# Fitting a helical minibinder to an XRE family regulator

The site on this bacterial XRE family transcriptional regulator posed a mixed chemical problem. Its helices exposed hydrophobic side chains alongside arginines and glutamates, so a binder had to cover a greasy surface while accommodating charges of both signs.

Target sequence: MSREARSRFGNRVRILRQEKQMTQEALAELTGKSVEHISFIERGERAPSFAMILKLAEVLEISV

Starting binder, 85 residues: MSEADREVAEELIDSYIEEAKTASDAEASKSARRLVLVLRHILHLSPEQILRLFKQRARKRLSSGESVKDVIRRARKAIAEVEAQ

The two are predicted to dock like this:
Amino acid sequence: MSREARSRFGNRVRILRQEKQMTQEALAELTGKSVEHISFIERGERAPSFAMILKLAEVLEISV
Amino acid sequence: MSEADREVAEELIDSYIEEAKTASDAEASKSARRLVLVLRHILHLSPEQILRLFKQRARKRLSSGESVKDVIRRARKAIAEVEAQ
């Protein structure tokens, strides 16, 4: 995943989390990751694993 | 669809295909549905774009026609389920 791809994906995760009025700490707890890990993903500094992406889908209630 | 969004989608579909090789049909079907949710709602891909990408990646990455058919079947079902909600 390129830097541009990580940045776009991370930004969309951040927007969706904020729309659900969820803190990074809350998302970290629900996904079993550190707050630092969530922050890296949202800033595009780290690519999430496939398992993490599927977990994000579940936690952020994007089924609608 | 932006090049960055296509890159993410292709990487996710490739990862799904690799994990599905050793997953049960039930596990692979569940993962396909969750992946389609991401592709629809985070990446904003259309159902048609999603199916096209699943077909392209499965045909490129799998040597068995039966394995390709399985991936496509699960993708079609997952798309239908997500669109019905």

Nothing was measured at the bench: all structures and binding effects were computed. Each variant was built on the baseline, the best design up to that point, and compared with it.

## 1. Ser2 to Asp, Leu12 to Phe

This pair came out far ahead in the prediction and became the baseline. In the binder's first helix, Leu12 had touched only target Ile53, whereas Phe also reached Met1, Phe9 and Pro48. On the binder's opening loop, Asp2 turned a hydrogen bond with target Arg8 into a salt bridge, though it lay near the like charge of Glu4. Either mutation could have driven the gain.

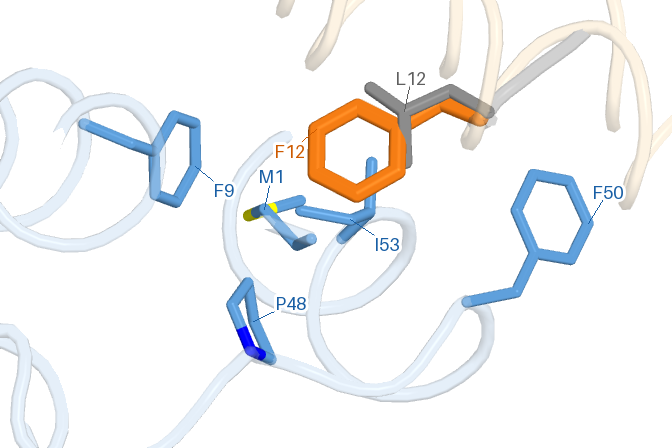
Leu12 to Phe is shown with the old side chain gray, the new one orange, and target Met1, Phe9, Pro48, Phe50 and Ile53 blue. The close-ups each come from a single predicted structure, whose polar contacts are dashed; the text counts only contacts that most of the models share.

## 2. Ala4 to Leu, Glu19 to Phe

Together these first-helix mutations were predicted to be helpful, and both were kept. Leu4 retained alanine's contacts with target Glu4 and Arg8 and added Ala5. Binder Phe19 lay against target Phe50 as glutamate had, plausibly giving that ring a more suitable nonpolar neighbor.

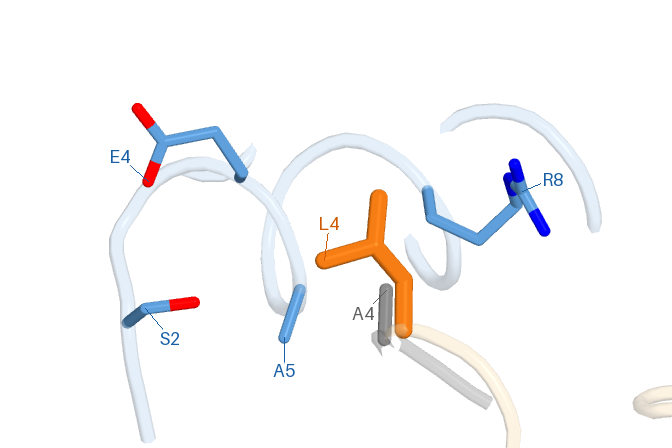
Ala4 to Leu is shown beside target Ser2, Glu4, Ala5 and Arg8.

## 3. Phe12 to Ile, Val38 to Ile

The variant underperformed badly in silico. Binder Ile12 kept target Ile53 but gave up Met1, Phe9 and Pro48. In the binder's second helix, Ile38 held target Leu56 and Ala57 but lost valine's contact with Ile53. Thinner hydrophobic coverage at both positions probably contributed.

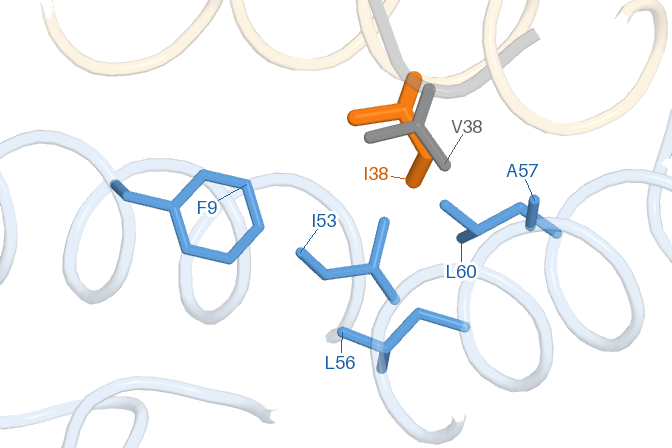
Val38 to Ile appears among target Phe9, Ile53, Leu56, Ala57 and Leu60.

## 4. Leu4 to Gln, Phe12 to Trp

These mutations were predicted to be very harmful in combination. Trp12 gained target Phe50 and a hydrogen bond to the Pro48 backbone but lost Phe9, while Gln4 left target Glu4, Ala5 and Arg8 for Met1. The binder shifted, perhaps to accommodate the larger ring, and its Asp2 and Asp5 lost their salt bridges.

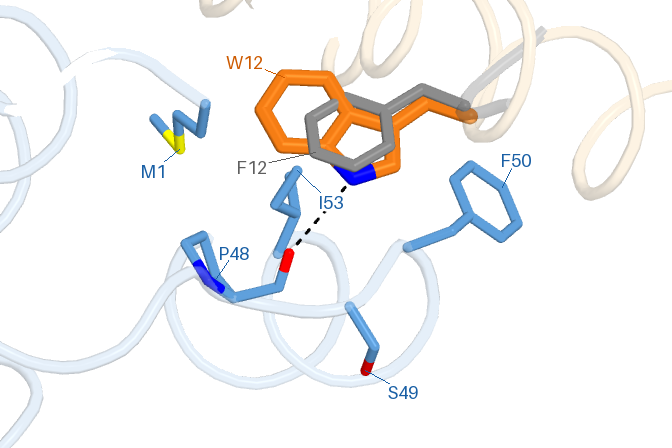
Phe12 to Trp is shown near target Met1, Pro48, Phe50 and Ile53, with the old binder laid onto the new pose.

## 5. Asp2 to Arg, Phe12 to Leu, Phe19 to Trp

The prediction put this trio far behind. Binder Arg2 replaced the salt bridge to target Arg8 with a presumably repulsive pairing, and Leu12 again reached only target Ile53. Trp19 still met target Phe50, leaving its own effect unclear.

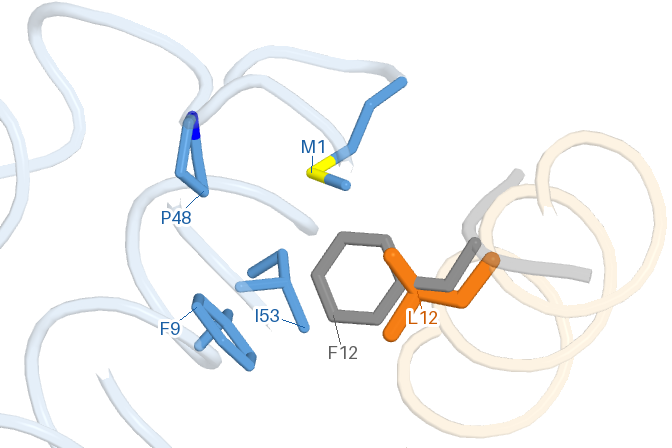
Phe12 to Leu is drawn with target Met1, Phe9, Pro48 and Ile53.

## 6. Glu7 to Asp, Val8 to Leu, Phe19 to Glu

This combination underperformed by a wide margin in silico. First-helix Glu7 had touched target Ala5 and hydrogen-bonded to the side chain and backbone of Ser2. Asp, with the same charge but less reach, made no lasting contact. Binder Leu8 kept valine's partners, and Glu19 put a charge back against target Phe50.

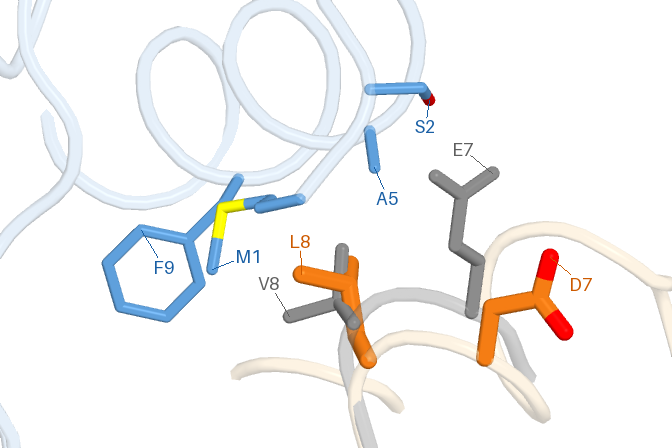
Val8 to Leu and Glu7 to Asp appear beside target Met1, Ser2, Ala5 and Phe9.

## 7. Asp2 to Gln, Glu11 to Leu

The pair came out behind in the prediction. Gln2 offered target Arg8 a neutral hydrogen bond in place of a salt bridge. First-helix Leu11 still touched target Met1 but could not hydrogen-bond to its backbone as glutamate had. Weaker polar anchoring was a likely cause.

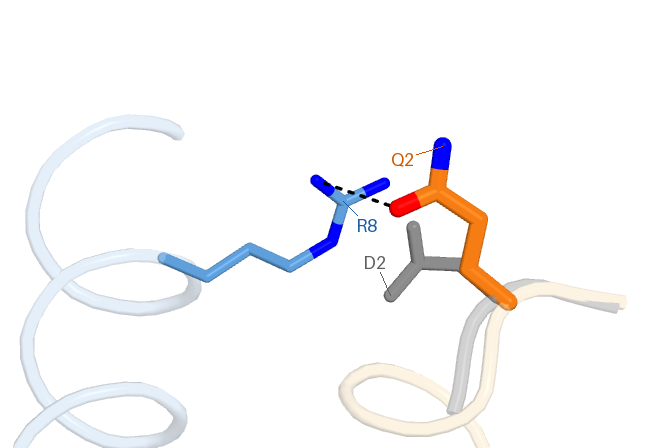
Asp2 to Gln is shown next to target Arg8.

## 8. Glu7 to Thr, Val38 to Trp

In silico, this variant greatly underperformed. Trp38 added target Phe9, Val13 and a hydrogen bond to the Ile53 backbone, but Thr7 let go of target Ser2 and Ala5. Binder Val8, Phe12 and Arg34 also lost contacts, suggesting that the bulky ring may have gained ground at their expense.

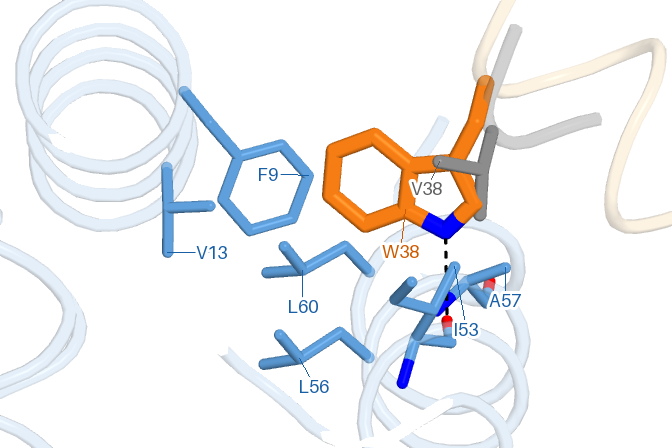
Val38 to Trp is drawn among target Phe9, Val13, Ile53, Leu56, Ala57 and Leu60.

## 9. Asp2 to Gln, Glu7 to Asn, His44 to Val

This set was predicted to be strongly harmful. Gln2 again gave up the salt bridge to target Arg8, and Asn7, probably too short, lost the hydrogen bonds to target Ser2. In the loop after the binder's second helix, Val44 only grazed target Arg12, where histidine had rested.

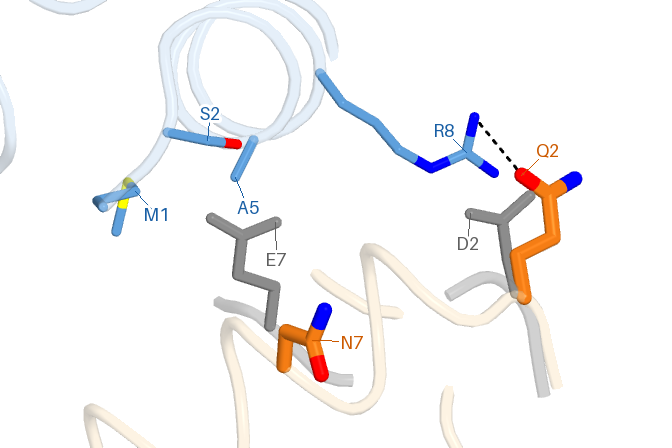
Glu7 to Asn and Asp2 to Gln appear with target Met1, Ser2, Ala5 and Arg8.

## 10. Glu7 to Lys, Phe19 to Tyr, Leu37 to Ser

The variant fell far behind in the prediction. Lys7 found no stable partner, suggesting that length alone could not replace glutamate's hydrogen-bond acceptors. Second-helix Ser37 traded leucine's packing against target Ala57 and Glu61 for a hydrogen bond to Glu61. Binder Tyr19 stayed against target Phe50.

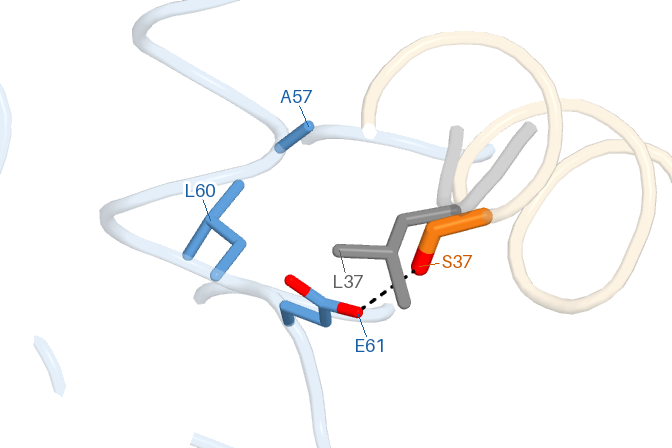
Leu37 to Ser is shown beside target Ala57, Leu60 and Glu61.

## 11. Glu11 to Met, Val38 to Met

The methionine pair underperformed severely in silico. Binder Met11 remained against target Met1 without the backbone hydrogen bond. Binder Met38, although longer than valine, lost target Leu56 while keeping Ile53 and Ala57, so shape seemed to matter more than size there.

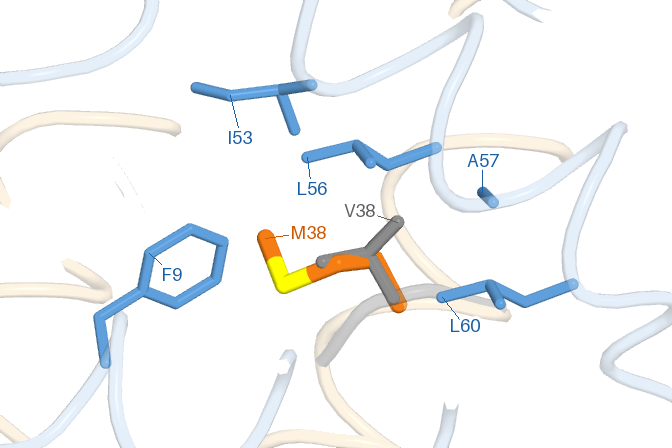
Val38 to Met appears among target Phe9, Ile53, Leu56, Ala57 and Leu60.

## 12. Val8 to Ile, Ser15 to Ala, Arg34 to Lys

This trio outperformed the baseline in silico and replaced it. Binder Ile8 kept target Met1, Ala5 and Phe9 and extended to Arg8. First-helix Ala15 met target Phe50 as serine had, perhaps benefiting from having no hydroxyl to bury. Second-helix Lys34 preserved the contacts with target Leu54 and Ala57 and the salt bridge to Glu58. No mutation could be credited alone.

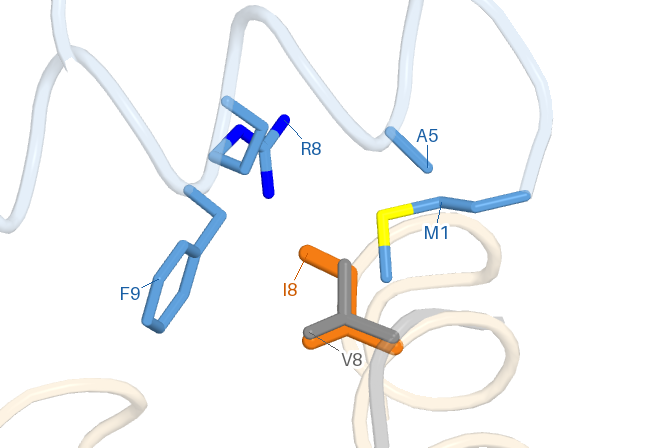
Val8 to Ile is drawn with target Met1, Ala5, Arg8 and Phe9.

## 13. Asp2 to Glu, Phe12 to Ile, Phe19 to Met

Jointly, these mutations were predicted to be very harmful. Glu2 touched target Arg8 but, despite its charge, formed no salt bridge. Ile12 met target Phe50 and Ile53 while abandoning Met1, Phe9 and Pro48, and binder Met19 scarcely reached target Phe50. Removing the rings probably left the hydrophobic surface poorly covered.

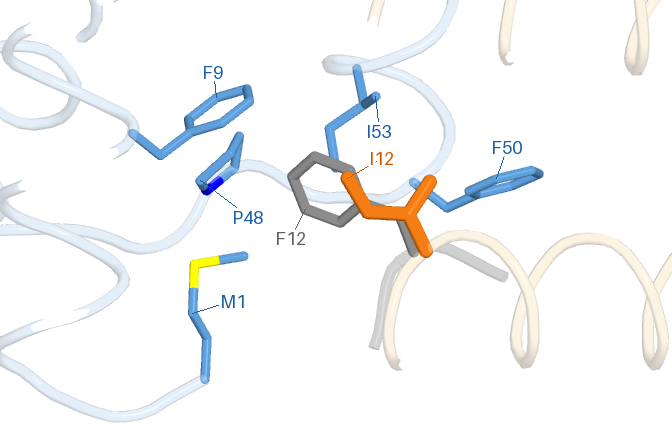
Phe12 to Ile is shown among target Met1, Phe9, Pro48, Phe50 and Ile53.

## 14. Ile8 to Leu, Lys34 to Asn

The prediction placed this pair behind the baseline. Leu8, branched differently from isoleucine, lost contact with target Arg8. Neutral Asn34 stayed against target Leu54 and Ala57 but forfeited the salt bridge to Glu58. Either loss could have mattered.

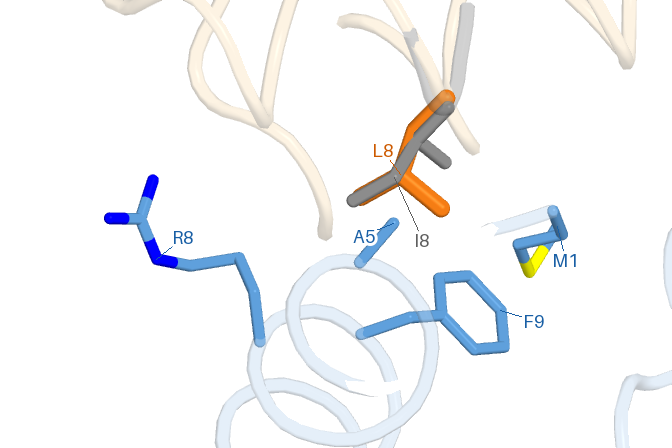
Ile8 to Leu appears beside target Met1, Ala5, Arg8 and Phe9.

## 15. Glu11 to Phe, Phe19 to Val, Val38 to Thr

This variant underperformed in silico. Phe11 touched target Met1 without the hydrogen bond, and Val19 offered target Phe50 a smaller partner. Thr38 kept target Ile53 but lost Leu56 and Ala57, possibly because its hydroxyl suited that nonpolar patch poorly.

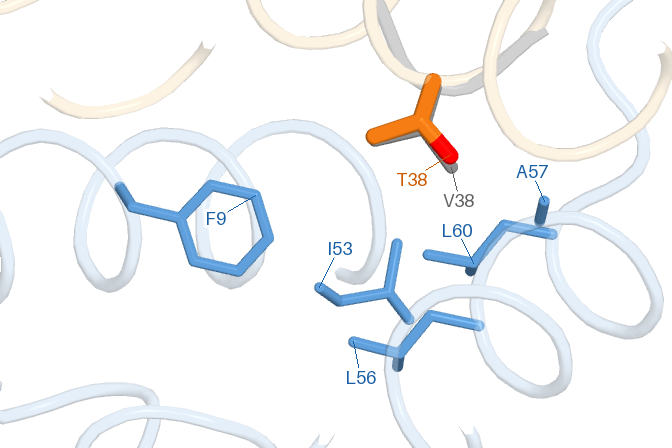
Val38 to Thr is drawn with target Phe9, Ile53, Leu56, Ala57 and Leu60.

## 16. Lys30 to Arg, Ser31 to Ala

These second-helix mutations were predicted to be harmless but brought no clear gain, so the baseline stood. Neither side chain at binder position 30 engaged the target consistently, and Ala31 touched target Phe50 and Leu54 just as serine had.

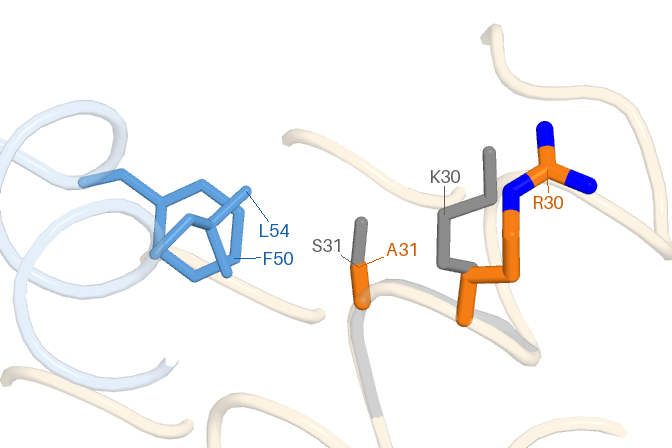
Ser31 to Ala and Lys30 to Arg are shown with target Phe50 and Leu54.

## What the predictions favored

The best design was variant 12, far ahead of the start in the prediction and with a confidently modelled interface. It carried Ser2 to Asp, Ala4 to Leu, Val8 to Ile, Leu12 to Phe, Ser15 to Ala, Glu19 to Phe and Arg34 to Lys.

Final binder: MDELDREIAEEFIDAYIEFAKTASDAEASKSARKLVLVLRHILHLSPEQILRLFKQRARKRLSSGESVKDVIRRARKAIAEVEAQ

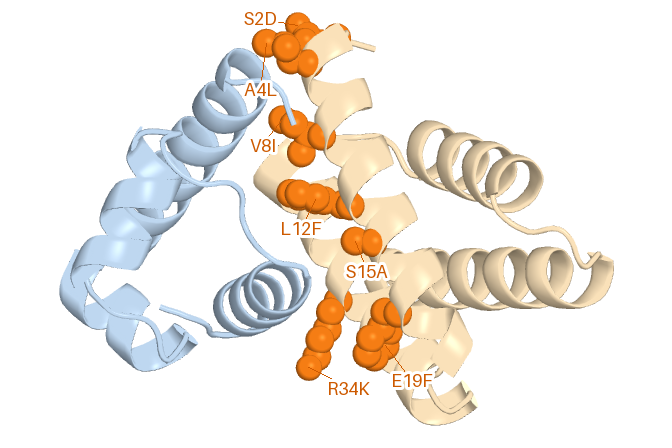
The final complex is shown with the target pale blue, the binder pale orange and the side chains that differ from the start as orange spheres.

Because mutations always came in groups, preferences at single positions remained inferences. The predictions favored a closely fitted hydrophobic center, with binder Phe12 spanning target Met1, Phe9, Pro48 and Ile53, and compact Val38 against target Ile53, Leu56 and Ala57. Aliphatic Leu4 and Ile8 on the binder covered the area around target Ala5, while small Ala15 and aromatic Phe19 met target Phe50.

Around that center, they favored polar groups with suitable charge and reach. Binder Asp2 and Asp5 paired with target Arg8, and Asp5 also with target Arg12. Binder Glu7 and Glu11 hydrogen-bonded to target Ser2 and Met1, respectively, and a positive residue at binder position 34 paired with target Glu58.

The changes to avoid, judging by the variants that fell behind in the prediction, were replacing binder Phe12 with an aliphatic residue or a larger ring, making Val38 bulkier or polar, giving up the Glu7 or Glu11 hydrogen bonds, and placing a positive charge beside target Arg8.